# A nanobody on the helical face of a bacterial L7/L12 domain protein

The starting design is a nanobody (VHH) that lies against a largely helical surface of its target, a bacterial ribosomal protein L7/L12 C-terminal domain-containing protein. All structures here are predicted, and every effect reflects a computed assessment of the interface rather than a measurement.

Target sequence, possibly a single domain of the protein: MVEKKIVDPKHYGLPPRTVLIKMGQKKFIIVIKRKSRIIMKDALMILKKAEIIKTKISGASVELEITAPICSKSIKFLKENGIKILKEIQD

Starting nanobody: QWQLVESGGGLVQAGGSLRLSCTASGFTVSNNIVGWYRQTAGNEREWVAFIATGGYTDYADSVKGRFTISRDNAKNTVYLQMNSLKPEDTAVYYCAARSFLRGRESWGQGTPVTVSS

Residues are numbered sequentially along each chain, without an antibody numbering scheme.

The nanobody uses its framework as well as its loops. Framework W47 rests on target K48, E51, I52 and T55, and F50 of CDR2 covers target L47, K48 and E51. Around these aromatic rings, binder E44, D61 and R98 form salt bridges with target K56, K48 and E51 respectively, and binder Y37 hydrogen-bonds to that same glutamate. Further along CDR2, A52, T53 and Y56 face a patch that includes target L44, F77 and N81, while F100 of CDR3 lies against target N81 and G82.

Each trial mutates the best design so far, called the reference, and is judged against it. The starting design is the first reference.

## The polar contacts of CDR2

Trial 1 makes the mutation T53I, and the modelled interaction gets much weaker. In the reference, this CDR2 threonine hydrogen-bonds to target N81. Isoleucine keeps the branched shape but has no hydroxyl, and the variant cannot be placed on the target with confidence. Losing the polar group may matter in this version of the loop, although that does not establish a general need for one. The mutation is dropped.

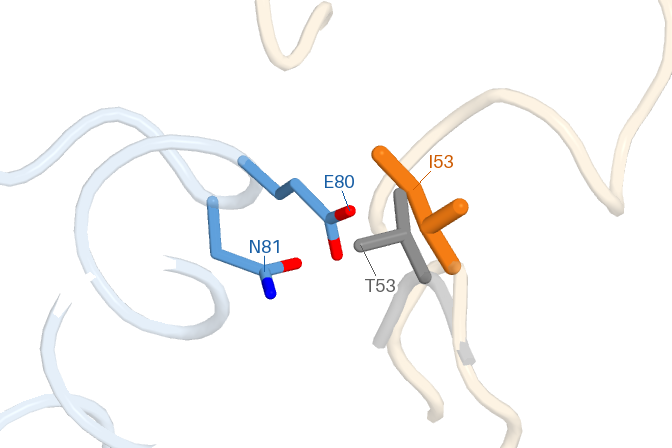
T53I near target E80 and N81, with the variant laid onto the reference pose and the old side chain in gray, the new one in orange and target residues in blue. Throughout, dashed lines are the polar contacts of just the one model drawn; the description keeps to bonds found in a majority of the models.

In trial 2, Y59W also weakens the modelled interaction greatly. Binder Y59, at the end of CDR2, hydrogen-bonds to target K48 through its backbone, which tryptophan could in principle do too. The known contact therefore does not explain the loss, and the variant has no reliable pose to inspect. The tyrosine stays.

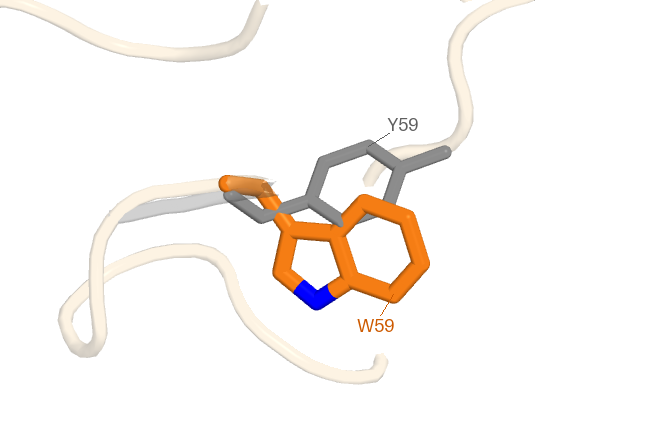
Y59W laid onto the reference pose, with no target residue near enough to be drawn.

## The loops facing target F77 and E51

Trial 3 combines A52E/T53S/R98H, and the predicted interaction is far weaker. In the reference, binder A52 sits against target F77, T53 bonds to target N81, and R98 of CDR3 lies along target E51 and K54 while pairing with the glutamate. The variant's placement is too uncertain to give new contacts. A carboxylate beside an aromatic ring could be costly, as could a short, mostly neutral histidine in place of arginine, but the effects cannot be separated. None of the mutations is kept.

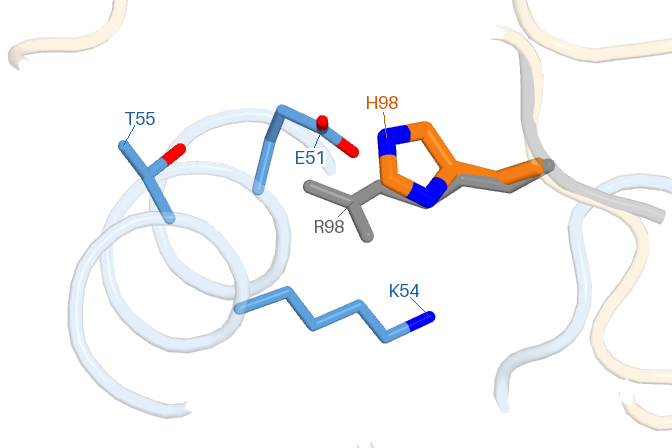
R98H laid onto the reference pose, beside target E51, K54 and T55.

With I33N/Y56M/E105L in trial 4, the modelled interaction again becomes much weaker. Binder I33 of CDR1 had touched target L47, Y56 had spread over target M40, L44 and F77, and E105 of CDR3 had only grazed target S58. No dependable arrangement emerges for the variant. It puts a polar amide at one hydrophobic contact and a flexible chain in place of a ring at another, and either may contribute. The reference is unchanged.

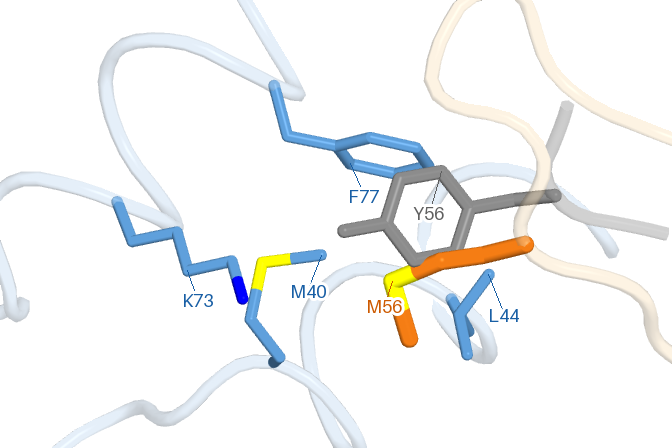
Y56M with target M40, L44, K73 and F77.

Trial 5, T53M/Y56E/R98D, gives a weaker modelled interaction. Binder M53 hydrogen-bonds to target N81 through the backbone, while E56 keeps the contact with target F77 but gives up M40 and L44. At binder position 98, the reversed charge gains a salt bridge to target K54 but sits close to the like charge of target E51, the arginine's former partner. Elsewhere, binder W47 loses target T55 and binder D58 loses target K48. Repulsion and thinner packing plausibly outweigh the new ion pair, and the variant is set aside.

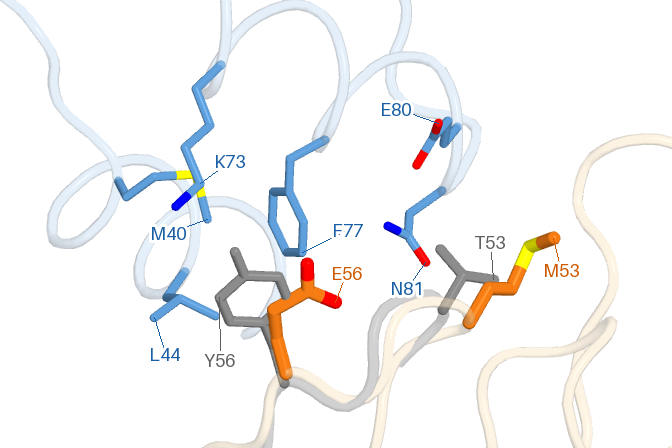
Y56E and T53M among target M40, L44, K73, F77, E80 and N81.

## The CDR2 turn beside target E80 and N81

Trial 6 introduces T53K alone, and the modelled interaction gets stronger. The lysine lies against target E80, and the hydrogen bond to target N81 is now made through the backbone. The longer side chain appears to add useful contact, even though binder D58 eases away from target K48. A positive charge near a glutamate may also help, but no salt bridge is seen. T53K is carried forward in the new reference.

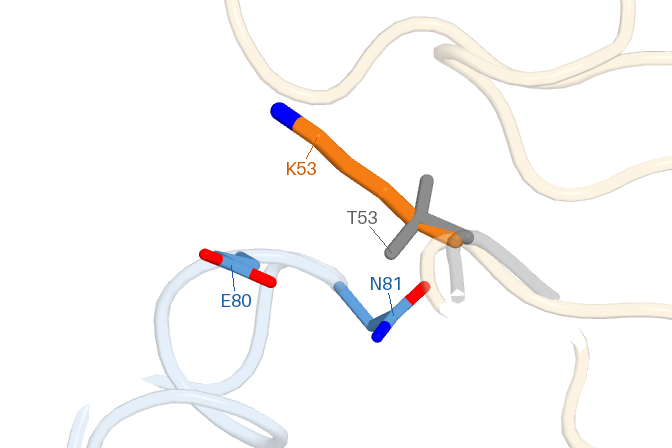
T53K beside target E80 and N81.

A large weakening of the modelled interaction follows N31T/K53I/Y56D in trial 7. In the reference, binder K53 engages target E80 and N81, and Y56 rests on target M40 and F77 while hydrogen-bonding to target K73. The variant sits differently, with neither I53 nor D56 holding a steady contact. Binder position 31, in CDR1, has none before or after. Trading a broad ring for a small charged group at a hydrophobic patch may help dislodge the loop, though the trial does not isolate this. The mutations are discarded.

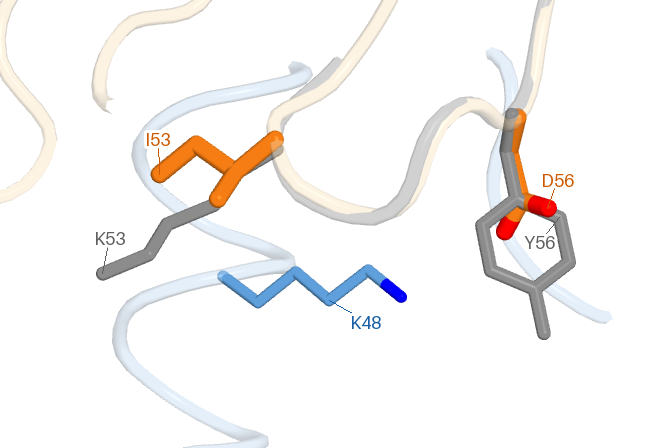
Y56D and K53I near target K48, with the reference binder laid onto the variant's pose.

Trial 8 pairs A52I/K53G and leaves the predicted interaction much weaker. The small binder A52 had fitted against target F77, next to the contacts of binder K53 with target E80 and N81. Isoleucine may be too bulky for that space, while glycine removes a side chain and makes the turn more flexible. Both ideas remain inferences because the variant has no trustworthy pose. The reference stands.

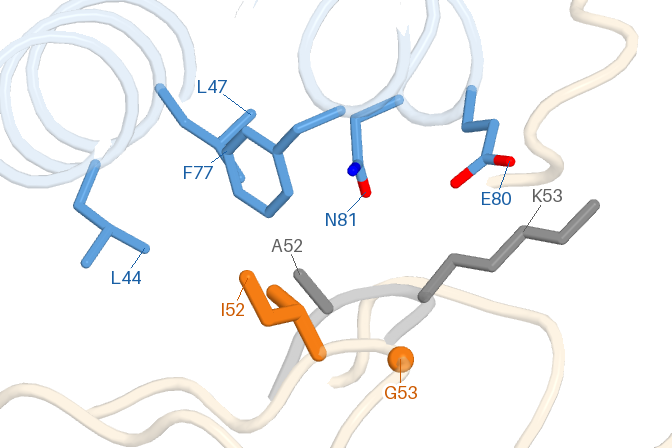
A52I and K53G with target L44, L47, F77, E80 and N81.

## The helix bearing target K48 and E51

In trial 9, F50V/R98L makes the modelled interaction far weaker. Binder F50 had covered target L47, K48 and E51, and R98 had paired with target E51 while leaning on target K54. Valine offers much less surface than phenylalanine, and leucine cannot form a salt bridge. The variant is not confidently docked, and either mutation could account for that. Neither is retained.

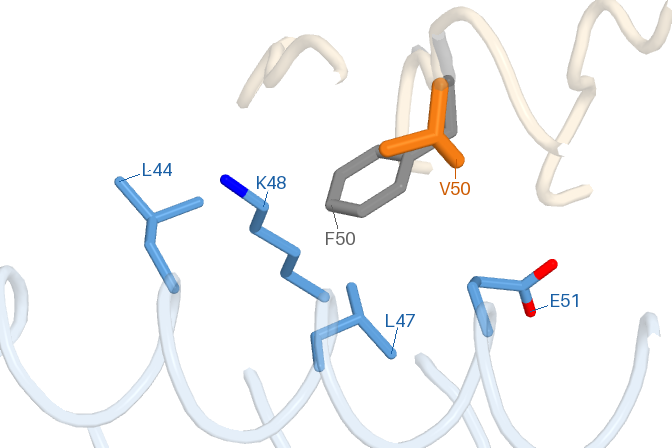
F50V laid onto the reference pose, facing target L44, L47, K48 and E51.

Trial 10 tests R98F by itself, and the modelled interaction weakens sharply. Phenylalanine is large enough to offer packing, but it cannot replace the arginine's salt bridge to target E51, and the prediction settles on no convincing complex. This single mutation shows that the position matters. Together with the histidine, aspartate and leucine variants, it suggests that a long, positively charged side chain suits the site. Binder R98 is kept.

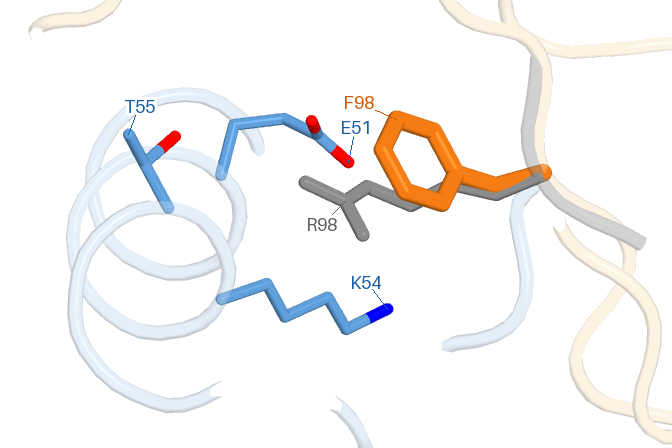
R98F laid onto the reference pose, next to target E51, K54 and T55.

## CDR2 from its turn to its outer strand

Trial 11 brings K53D/G55D/S99A, with a much weaker modelled interaction as the result. The nanobody adopts another pose, in which D53 forms a salt bridge with target K48 instead of meeting target E80 and N81. Binder position 55 still has no steady partner, and A99 of CDR3 just brushes target E51, where the serine made no lasting contact. An aspartate may be unwelcome near target E80, and the new ion pair evidently does not make up for the changes. The variant is not taken further.

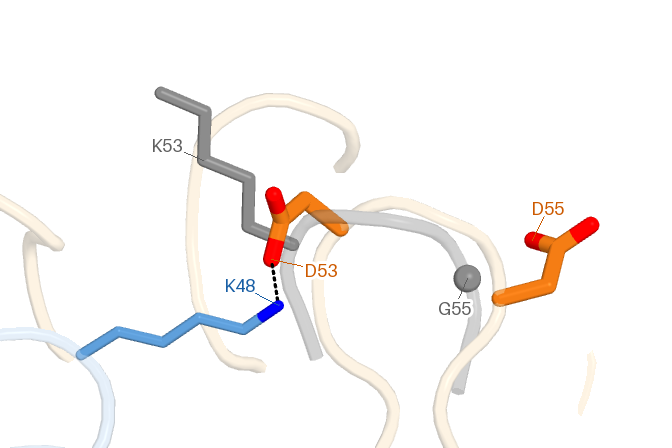
K53D and G55D with target K48, the reference binder being laid onto the variant's pose.

With Y56P/D58S in trial 12, the modelled interaction grows stronger. Binder P56 gives up the tyrosine's contacts with target M40 and K73, keeps target F77 and picks up target L44. Binder S58 also settles against that leucine, whereas the aspartate had only skimmed target L44 and K48. Compact, uncharged residues seem to fit this hydrophobic patch, and proline may steady the loop, so an aromatic ring is not essential here. The gain belongs to the pair, and both mutations enter the reference.

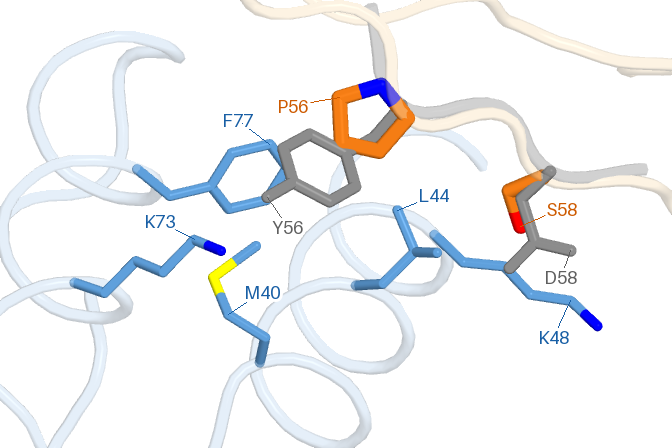
Y56P and D58S with target M40, L44, K48, K73 and F77.

Trial 13, F50Y/Y59N, weakens the predicted interaction. Binder Y50 still covers target L47, K48 and E51 and adds a hydrogen bond to the backbone of K48, but it loses the phenylalanine's contact with target L44. Binder N59 only just reaches target K48, without the backbone hydrogen bond of Y59. The new bond apparently fails to repay what is lost, although each mutation's share is unknown. Both are dropped.

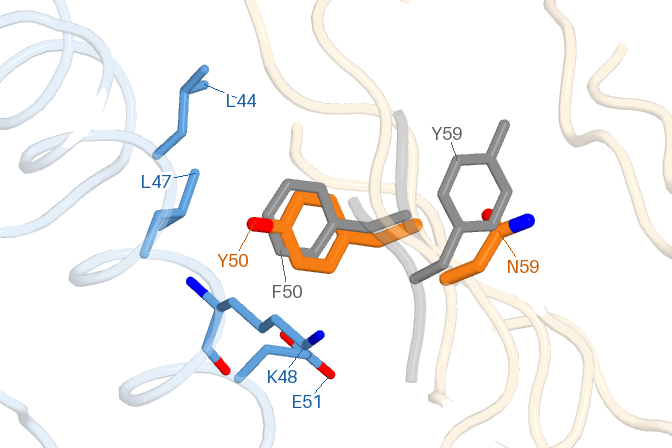
F50Y and Y59N beside target L44, L47, K48 and E51.

Trial 14 repeats A52I/K53G on the current reference, and once more the modelled interaction is much weaker. Before the change, binder A52 touches target F77 and K53 has its backbone hydrogen bond to target N81. Afterwards, no placement is reliable. The remodelling at binder positions 56 and 58 has not made this pair tolerable, so crowding or a loosened turn remains a reasonable reading. The reference stays as it is.

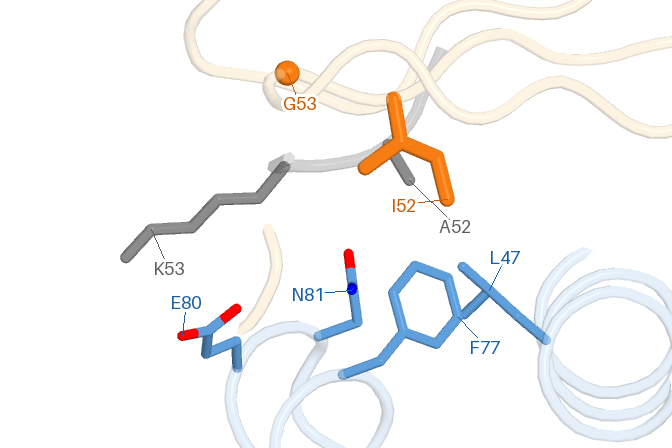
A52I and K53G near target L47, F77, E80 and N81.

## The rim around target N81 and the nearby loops

In trial 15, K53I/F100I/L101A strengthens the modelled interaction. Binder I53 keeps the backbone hydrogen bond to target N81 and adds packing against target E80 and N81. In CDR3, I100 holds the phenylalanine's contacts with target N81 and G82 but releases target E80, and position 101 has no steady contact as either leucine or alanine. Elsewhere, binder E105 gains a hydrogen bond to target S58, and R98 stops packing against target E51 while preserving their salt bridge.

Isoleucine at binder position 53 was present in the much weaker predictions of trials 1 and 7, so its value appears to depend on its surroundings. Perhaps the smaller binder I100 or the altered CDR2 accommodates it, but no variant isolates the cause. All three mutations are carried forward.

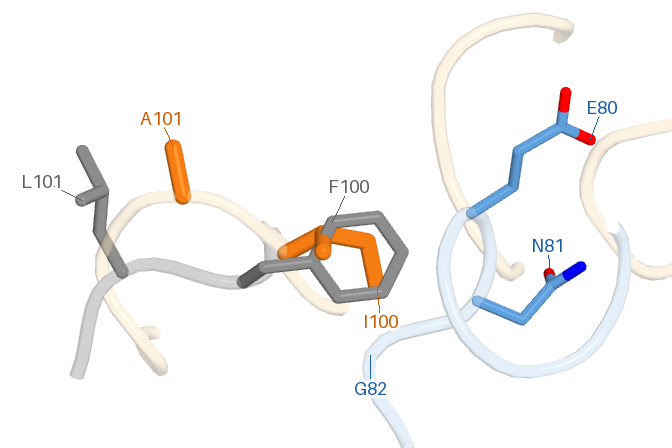
F100I and L101A with target E80, N81 and G82.

Trial 16 makes I33T, and the modelled interaction gets weaker. In the reference, this CDR1 isoleucine lies against target L47 and N81. Threonine forms a hydrogen bond to the asparagine but gives up that packing. Nonpolar contact seems to be worth more here than a polar bond, which must compete with water. Binder I33 remains.

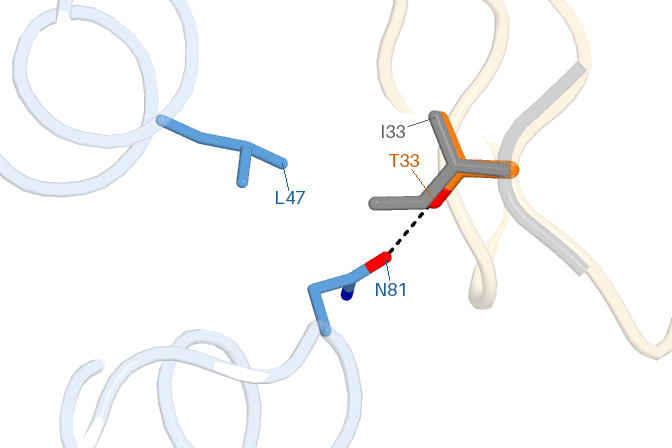
I33T beside target L47 and N81.

G103N, in trial 17, leaves the modelled interaction essentially unchanged. The CDR3 glycine has no steady contact, and the asparagine makes only glancing contact with target G59 and A60, while binder R98 regains its packing against target E51. These additions appear too slight to matter, and the mutation is not adopted.

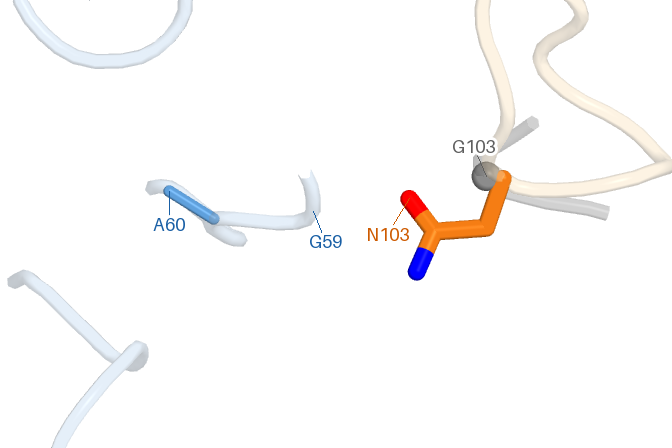
G103N near target G59 and A60.

## The interface as a whole

The best design is the one from trial 15, which differs from the start by T53I/Y56P/D58S/F100I/L101A. Its modelled interaction is far stronger than that of the starting design, and its interface is predicted with confidence.

Final nanobody: QWQLVESGGGLVQAGGSLRLSCTASGFTVSNNIVGWYRQTAGNEREWVAFIAIGGPTSYADSVKGRFTISRDNAKNTVYLQMNSLKPEDTAVYYCAARSIARGRESWGQGTPVTVSS

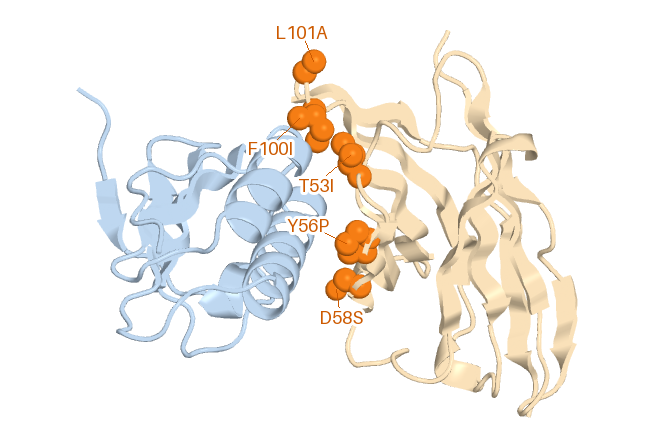
The whole final complex, with the target in pale blue, the binder in pale orange and the side chains that differ from the start as orange spheres.

Against this target, the predictions favor aromatic cover over the helix that bears K48 and E51, supplied by binder W47 and F50 and ringed by complementary polar groups. Binder R98 has the clearest support among these, as a long cation reaching target E51. Binder Y37, E44 and D61 also keep their partners in the final design, although they, like W47, are never varied. Tyrosine is preferred at binder position 59 and a hydrophobic side chain at 33.

Over target L44 and F77, the favored binder residues are compact and uncharged: A52, P56 and S58. At the rim formed by target E80, N81 and G82, the predictions favor a binder residue 53 that combines side-chain packing with a backbone hydrogen bond. Lysine serves in the starting background, and isoleucine in the company of I100, A101 and the remodelled CDR2.

The predictions argue against replacing binder R98 and against trading hydrophobic packing for a new hydrogen bond. On the less certain evidence of combined mutations, they also disfavor acidic residues at binder positions 52, 53, 55 and 56, a small residue at 50, and a bulky residue at 52 next to glycine at 53.